# Side-chain swaps in a minibinder against a Vibrio TetR/AcrR family protein

The target is a TetR/AcrR family transcriptional regulator C-terminal domain-containing protein from Vibrio.

Target sequence: MALIYNPSISVEQQLADYLLQKLDFLYHDFGMPLAKMVIGEFIRAPELSEKYLHQLQNHDDKLEQWFADAIEDRKLKMQDPAQMSSMLMCLLNGNFMWPQLVANQEIPSRERRKQIIADIVQLFLDGYRCH

Starting minibinder: SRYLEFLGFKNEDEFYEFFKGSRRLRQQFFDHVEKIGRKNPDNPDGRELVAKARKLREKLERGEVTSKDVIEVLLLAIRVADELKQ

Predicted structure:
């Protein structure tokens, strides 16, 4: 999925659109089952956990670069882009991946996803936005 | 591919080595892929998915598989799943 910083669009809109697209891939009929298969093997095969730990660490290079660009454009505070990416992905996965993966919760409607993503983005930006 | 990036794999070869190293993962993958293909038996892509998945499973047992073979089945499964939602 492409994420290229655009100074002409609000940081809110750019992040919300990106997160919604990531959920479209996660909730694809094959996406969530594949995530279950992969994460399940990490749990059952501890020797693999060190080799593939990055899958569990919420890594997203595109989001890291987007944060770096937004910081350079002075829209966000000077902070570590990798940590910002990790924190945002934690919020996303805590709401949309872990409950479905381990507690078998239903996938929320696309409209409900938009509502929760808006809340996540506002919470995140209240902490990182330049004033 | 986008699904591999979402799962955090650096490239197709990293996914392939993980895939090759787990019998349980392979069994679950093939079971799910064939299920997707059988959900729309009148769709040529669905029939192709089932056929390719079965051939890939046989090739894995003979050690004749590349990461490209696995990724092609994955991408076709994604396409068939998208067509079922429409």
């Amino acid at each position: 999925m492409a994420l290229i910083y655009n100074p002409s669009i609000s940081v809110e809109q750019q992040l919300a659109d990106y997160l919604l697209q990531k959920l479209d891939f996660l909730y694809h009929d094959f996406g969530m089952p594949l995530a279950k298969m992969v994460i399940g093997e990490f749990i059952r095969a501890p020797e693999l956990s060190e080799k593939y730990l990055h899958q569990l660490q919420n890594h997203d290079d595109k989001l890291e670069q987007w944060f770096a660009d937004a910081i350079e454009d002075r829209k966000l505070k000077m902070q570590d882009p990798a940590q910002m990416s990790s924190m945002l992905m934690c919020l996303l996965n805590g709401n949309f991946m872990w409950p479905q993966l381990v507690a078998n919760q239903e996938i929320p409607s696309r409209e409900r996803r938009k509502q929760i993503i808006a809340d996540i983005v506002q919470l995140f930006l209240d902490g990182y936005r330049c004033h | 591919s986008r699904y591999l990036e979402f799962l955090g794999f650096k490239n197709e070869d990293e996914f392939y080595e993980f895939f090759k190293g787990s019998r349980r993962l392979r069994q679950q993958f093939f079971d799910h892929v064939e299920k997707i293909g059988r959900k729309n038996p009148d769709n040529p892509d669905g029939r192709e998915l089932v056929a390719k998945a079965r051939k890939l499973r046989e090739k894995l047992e003979r050690g004749e598989v590349t990461s490209k073979d696995v990724i092609e089945v994955l991408l076709l499964a994604i396409r068939v799943a998208d067509e079922l939602k429409q």

Every structure and binding outcome here is a computed prediction, with nothing measured.

## 1. K10N and R24E

Swapping in K10N and R24E is computed to be unfavorable, so the starting design remains the running best. There, binder Lys10 only grazes target His54, while binder Arg24 forms a salt bridge with target Glu41, close to the target's positive Arg44. Glutamate might suit that arginine, but it would face a like charge in Glu41. The variant cannot be placed reliably on the target, so this repulsion is only a possible cause.

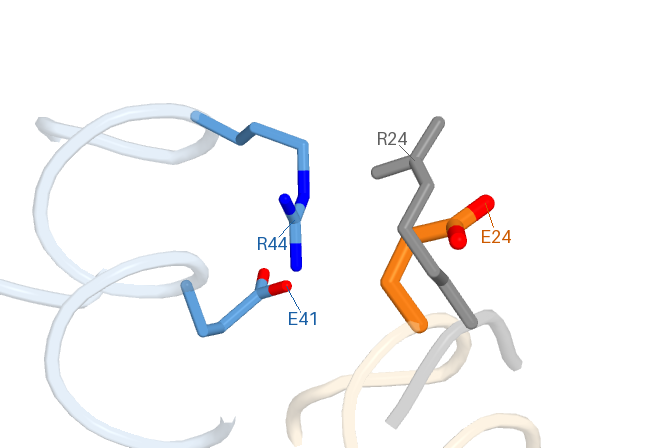
R24E beside target Glu41 and Arg44, with the old side chain gray, the new one orange and target residues blue. In every panel, a dashed line is a polar contact in that particular model; the discussion ignores those that don't recur across predictions.

## 2. L7H and R24E

With L7H and R24E, the modelled interface deteriorates, and the binder's position is again uncertain. Binder Leu7, in helix 1, normally rests against target Leu34 and Ala35. The more polar histidine probably suits this hydrophobic patch poorly, though its effect cannot be separated from the charge reversal.

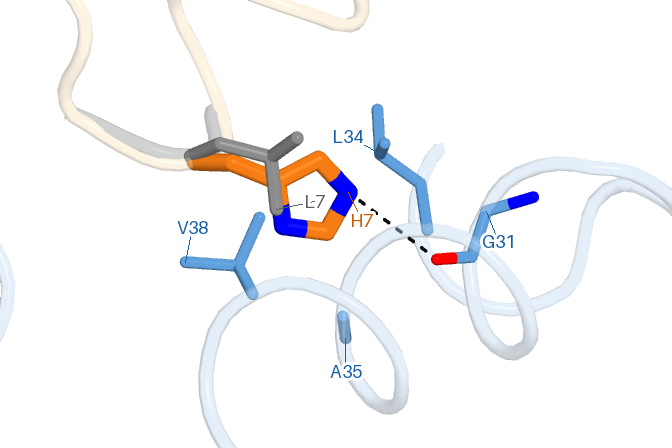
L7H with target Gly31, Leu34, Ala35 and Val38.

## 3. F18L and D82M

The pair F18L and D82M is computed to be favorable, and both swaps enter the running best. In binder helix 2, Leu18 keeps the phenylalanine's contacts with target Val38 and Phe42 but gives up Glu41 and Tyr52. In helix 5, Met82 loses the aspartate's hydrogen bond to target His28, yet still lies against that ring and also reaches target Phe25.

Elsewhere, binder Phe9 gains target Phe42 and binder Ile36 gains target Asp29. Binder Tyr3 loses its hydrogen bond to target His28, and binder Arg2 nears the like-charged target Lys62. Added nonpolar packing may outweigh these costs, but neither swap can be credited alone.

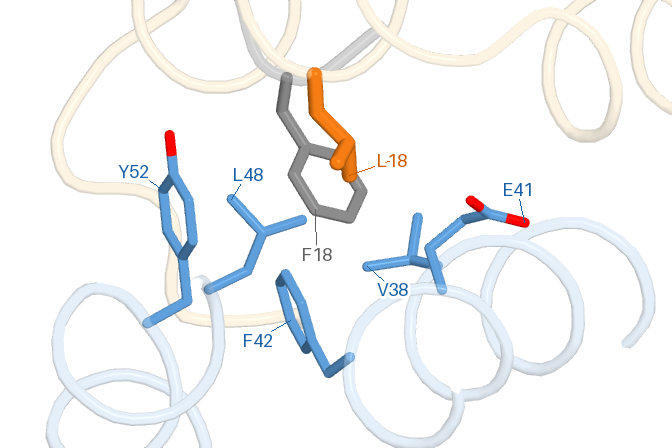
F18L among target Val38, Glu41, Phe42, Leu48 and Tyr52.

## 4. L7A, I36K and A77V

Under L7A, I36K and A77V, the modelled interface deteriorates sharply, and no dependable binding arrangement emerges. Alanine shortens the binder side chain that covers target Leu34 and Ala35. Binder Ile36 and Ala77 both touch target Phe30, so their replacements would bring charge and extra bulk beside that ring. Any of these changes could be responsible.

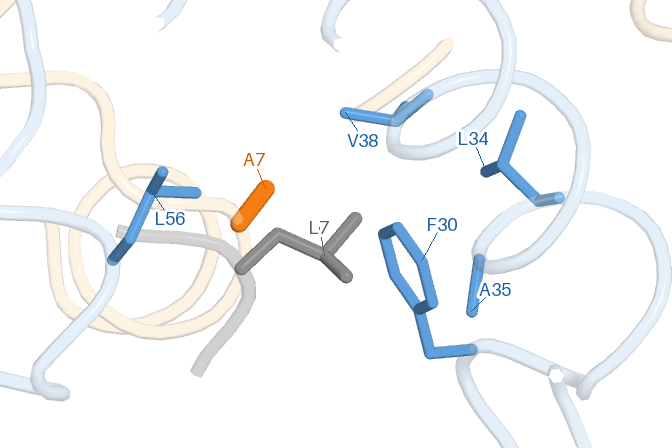
L7A with target Phe30, Leu34, Ala35 and Val38.

## 5. R2A, E14Y and Q28L

The combination of R2A, E14Y and Q28L is computed to be strongly unfavorable. In the running best, binder Arg2 hydrogen-bonds to the backbone of target Met1 and leans on target Phe25. Binder Glu14 meets target Tyr52, and binder Gln28 meets target Met37. Tyrosine and leucine look like reasonable partners for those residues, but without a trustworthy model of the complex, the cause stays open.

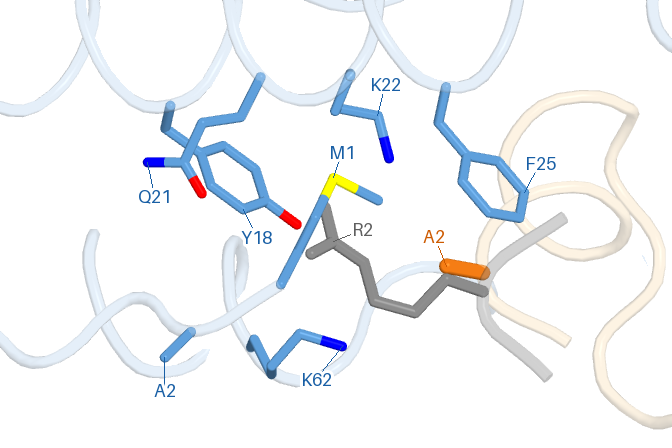
R2A near target Met1, Phe25 and Lys62.

## 6. K10Q and A77Y

K10Q with A77Y is computed to be unfavorable. The binder's new loop residue Gln10 picks up target Gln55, while Tyr77 contacts target Leu34 in place of Phe30. Binder Phe29 also loses target Phe30, and binder Phe15 loses target Leu34, although binder Tyr3 now reaches Phe30. The large ring at position 77 may disturb packing that alanine leaves room for.

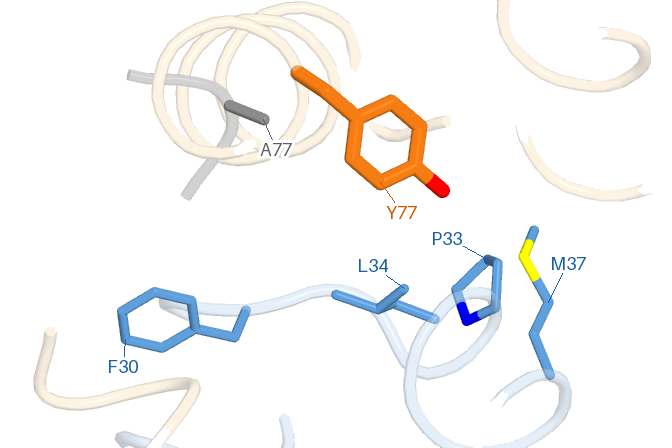
A77Y with target Phe30, Pro33, Leu34 and Met37.

## 7. R2Y and L18G

After R2Y and L18G, the modelled interface deteriorates greatly, leaving the binder without a credible placement. Glycine removes the side chain that covers target Val38 and Phe42, and it tends to destabilize helices. That is a plausible cause, though losing the arginine's hydrogen bond to target Met1 may contribute.

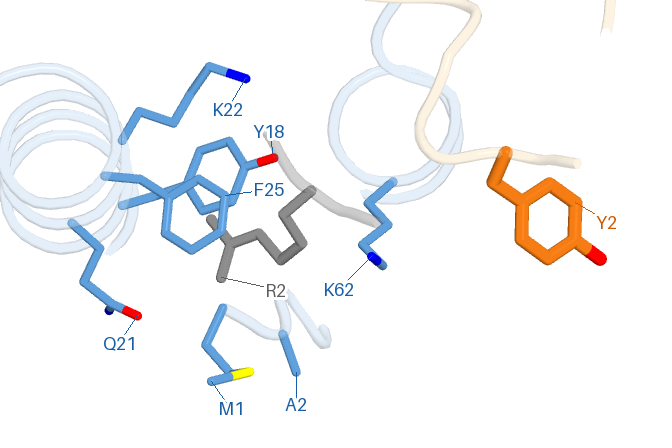
R2Y near target Met1, Phe25 and Lys62, with the variant laid onto the earlier design's pose.

## 8. R2L and E14Q

Together, R2L and E14Q are computed to be unfavorable. Binder Leu2 touches target Met1 and Phe25 and removes the positive charge near target Lys62, but its side chain cannot hydrogen-bond. Binder Gln14 stays against target Tyr52. These mixed changes do not clearly explain the result.

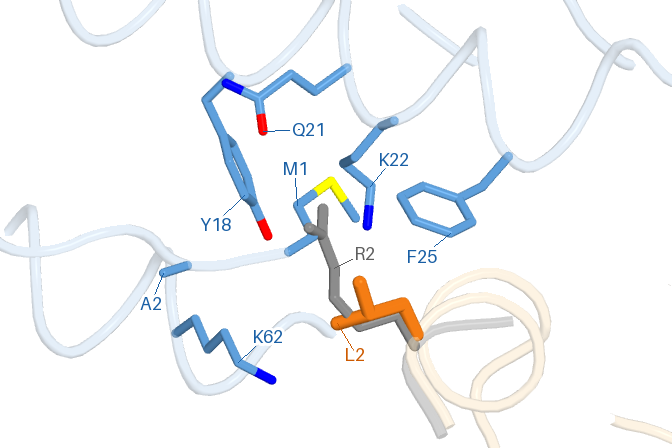
R2L beside target Met1, Phe25 and Lys62.

## 9. R24P and I36K

R24P and I36K make the modelled interface deteriorate severely, and the bound geometry is unresolved. Both lie in binder helix 3. Proline cannot keep the salt bridge to target Glu41 and restricts the backbone. Lysine could in principle pair with target Asp29, but it replaces a branched hydrophobic group that probably fits target Phe30 better.

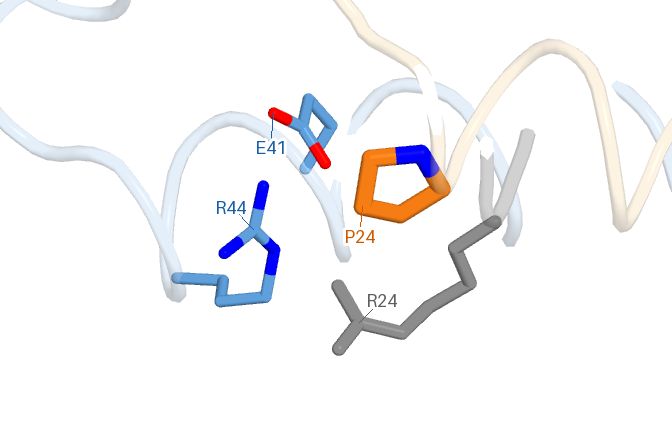
R24P with target Glu41 and Arg44.

## 10. R24S and I36F

The variant carrying R24S and I36F is computed to be highly unfavorable, with no reliable fit to the target. Serine is easier on the backbone than proline but likewise offers target Glu41 no positive charge. Phenylalanine keeps binder position 36 hydrophobic, yet may be too bulky beside target Asp29 and Phe30.

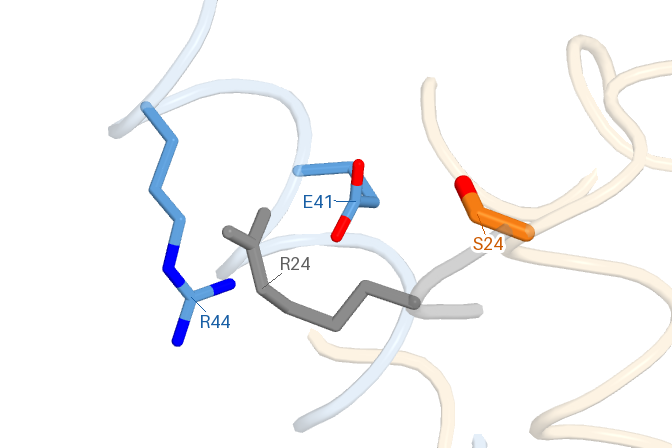
R24S near target Glu41 and Arg44, with the variant superimposed on the earlier design's pose.

## 11. L7T and R24E

When L7T accompanies R24E, the modelled interface deteriorates steeply, and the new contacts cannot be assigned. Threonine is shorter and more polar than leucine, so it probably covers target Leu34 and Ala35 less well. Each replacement of binder Arg24 has left the complex uncertain, suggesting that its bridge to target Glu41 matters, although another swap is always present.

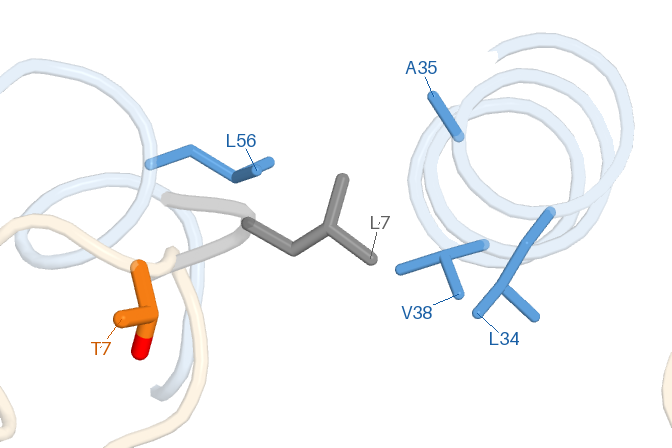
L7T with target Leu34, Ala35, Val38 and Leu56.

## 12. R2N and K85M

R2N plus K85M is computed to be unfavorable. Binder Asn2 touches target Met1 and Phe25 and hydrogen-bonds to target Lys62, which looks like a reasonable exchange. In binder helix 5, however, Met85 keeps only the contact with target His28, losing the lysine's salt bridge and backbone hydrogen bond to target Asp24. That loss seems the likelier cost, even though a like-charge approach to target Arg113 also disappears.

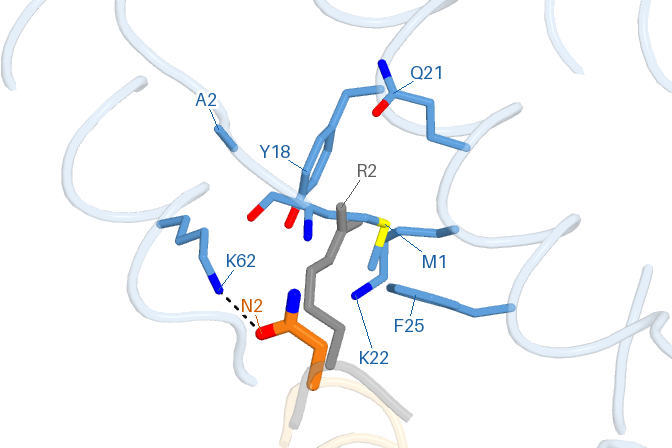
R2N near target Met1, Phe25 and Lys62.

## 13. R2L and L25V

With R2L and L25V, the modelled interface deteriorates markedly, and the prediction settles on no convincing complex. Binder Leu25, in helix 3, lies against target Met37 and Glu41. Valine has less reach and suits helices less well. Since R2L still allows a defined interface in variant 8, suspicion leans toward L25V.

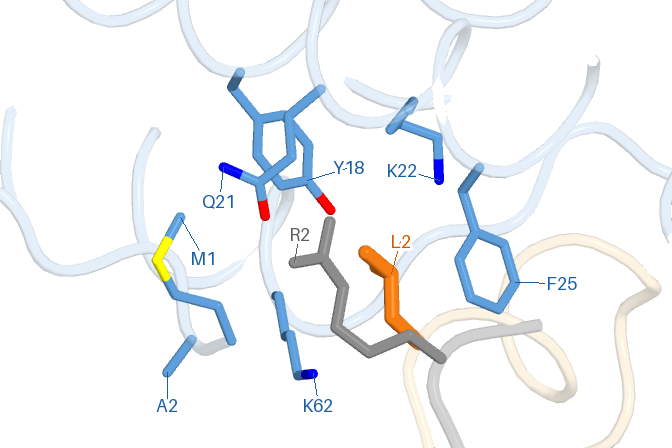
R2L with target Met1, Lys22, Phe25 and Lys62.

## 14. R2W, E5Q and E14Y

The swaps R2W, E5Q and E14Y are computed to be unfavorable. Binder Trp2 lies against target Met1 and Lys62 but lacks the arginine's hydrogen bond and its contact with target Phe25. Binder Gln5 gives up a negative charge and a faint contact with Lys62, while binder Tyr14 keeps target Tyr52 and adds Gln55. The larger rings apparently do not repay what is lost.

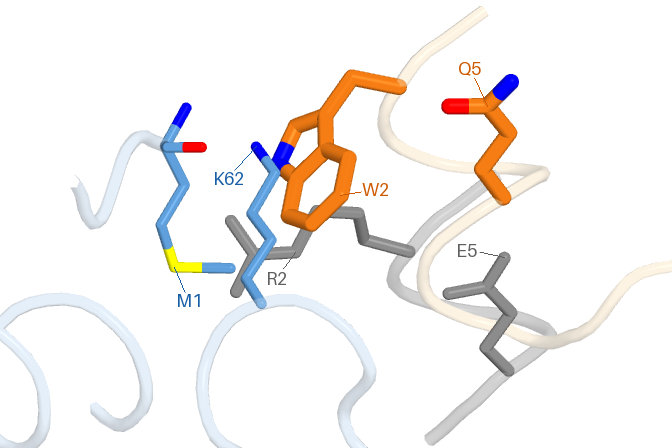
R2W and E5Q near target Met1 and Lys62, with the old binder laid onto the new pose.

## 15. L7Q and K85N

Following L7Q and K85N, the modelled interface deteriorates, and the binder shifts. Its Gln7 merely brushes target Leu26, Gly31 and Ala35, where leucine sits snugly on Leu34 and Ala35. Its Asn85 skims target His28 and Asp29 and has no link to Asp24. Loosening both a hydrophobic anchor and a charged one may account for the movement.

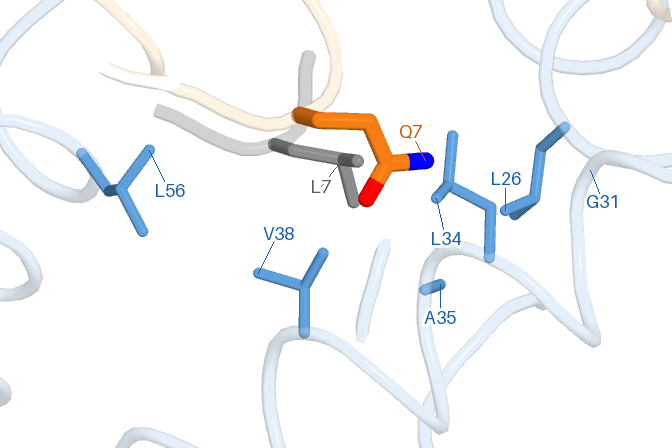
L7Q among target Leu26, Gly31, Leu34 and Ala35.

## 16. R2N and Y3I

With R2N and Y3I, the modelled interface improves, and both join F18L and D82M in the running best. Binder Asn2 keeps target Phe25, shedding the hydrogen bond to target Met1 and the like charge near Lys62. Binder Ile3 contacts target Leu26 and Leu34, whereas the tyrosine rests on Phe25. Binder Leu7 also gains target Val38, while binder Met82 loses Phe25.

Helix 1 appears to sit better on the target's aliphatic surface. R2N also occurs in the unfavorable variant 12, so its partner swap seems to matter, but neither change is tested alone.

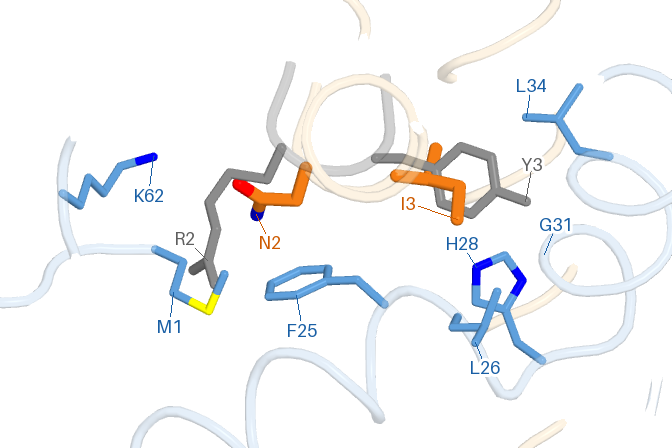
Y3I and R2N with target Phe25, Leu26, Leu34 and Lys62.

## 17. I36L and K85M

Adding I36L and K85M is computed to be unfavorable. Binder Leu36 keeps target Phe30 but loses Asp29. Binder Met85 stays on target His28 without the hydrogen bond that lysine makes to the backbone of target Tyr27 in the running best. Gains elsewhere, including binder Leu18 against target Tyr52, do not compensate, again hinting that the lysine's polar tip is useful.

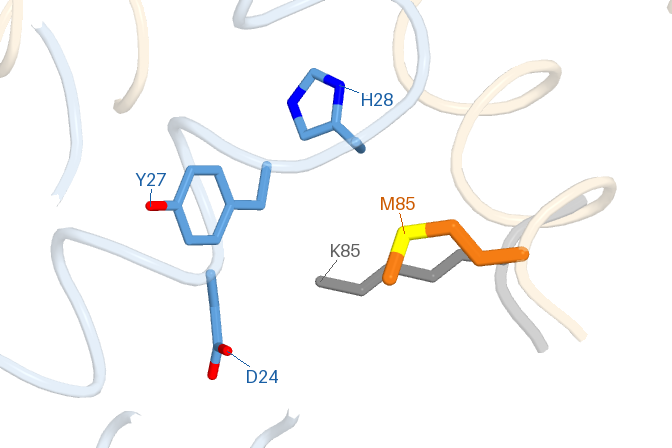
K85M beside target Asp24, Tyr27 and His28.

## 18. E17P, L25A and F29M

E17P, L25A and F29M make the modelled interface deteriorate drastically, and the binder adopts a different pose. In the running best, binder Leu25 covers target Met37, Val38 and Glu41, and binder Phe29 meets target Phe30. Neither replacement holds a lasting contact. Binder position 17 has none before or after, but proline could distort helix 2 and compound the lost packing.

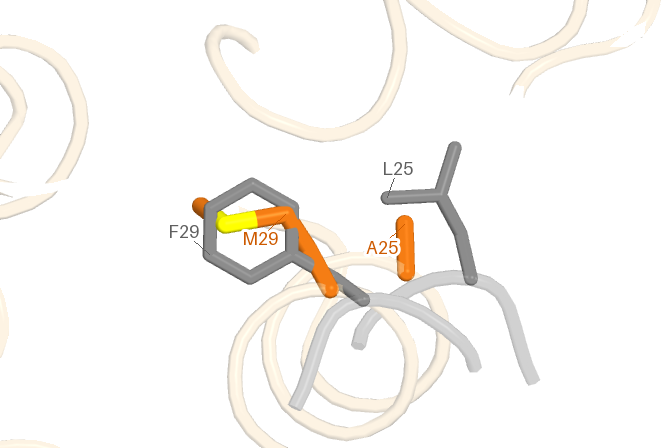
L25A and F29M, with the old binder laid onto the new pose and no target residue near enough to draw.

## 19. E5D, D45N and I78E

The set E5D, D45N and I78E is computed to be favorable and is carried into the running best. Binder Asp5 preserves the glutamate's salt bridge to target Lys62. Position 45, in binder helix 4, makes no consistent target contact either way, and Glu78 only grazes target His28 and Phe30, where isoleucine lies firmly against His28.

These local contacts do not explain the gain, which may be indirect. Binder Ile3 adds target Phe30 and Gly31, and binder His32 hydrogen-bonds to the backbone of target Asp29, although binder Ile36 loses touch with that aspartate.

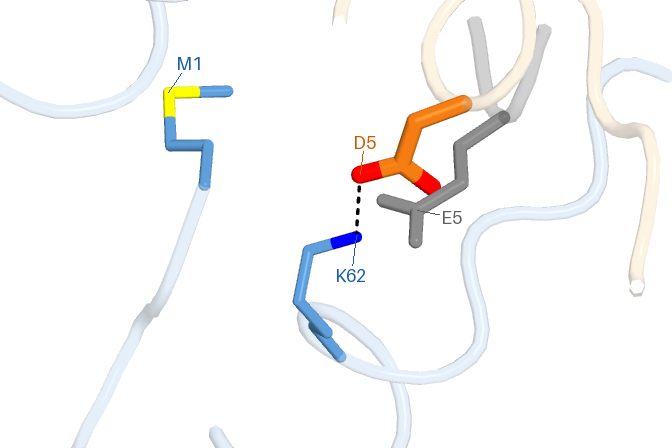
E5D with target Met1 and Lys62.

## The overall best design

The overall best carries R2N, Y3I, E5D, F18L, D45N, I78E and D82M. Its modelled interface improves greatly over the start and is predicted with confidence.

Final sequence: SNILDFLGFKNEDEFYELFKGSRRLRQQFFDHVEKIGRKNPDNPNGRELVAKARKLREKLERGEVTSKDVIEVLLLAERVAMELKQ

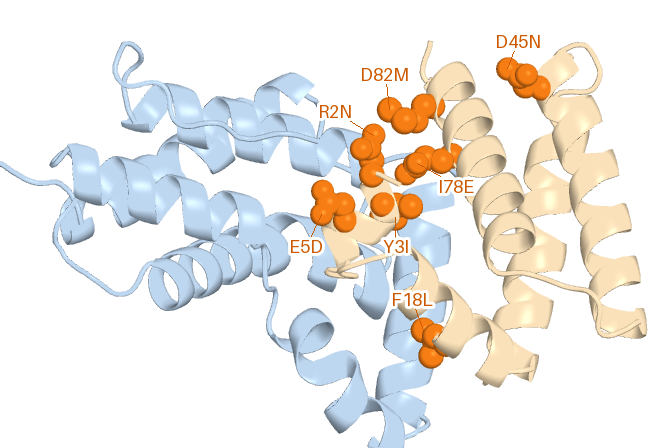
The whole final complex, with the target pale blue, the binder pale orange and side chains that differ from the start as orange spheres.

## What this target wants from a binder

The predictions favor a hydrophobic center with well-matched side-chain sizes. Aliphatic binder residues Ile3 and Leu7 cover the patch around target Leu34, Leu18 meets target Val38, Phe42 and Tyr52, and Leu25 lies on target Met37. Binder Phe29, His32, Ile36, Leu74 and the small Ala77 surround target Phe30, while the flexible, nonpolar Met82 spans target Phe25 and His28.

Around that center, the models favor complementary charges: binder Arg24 with target Glu41, binder Lys85 with target Asp24, binder Lys39 with target Asp29, and an acidic binder residue 5 with target Lys62.

Because the swaps come in groups, lessons about single positions remain inferences. The predictions disfavor variants that shrink binder Leu7 or Leu25, make position 7 polar, remove the positive charge at 24 or 85, replace Ile36, enlarge Ala77, or put glycine or proline into the contacting helices.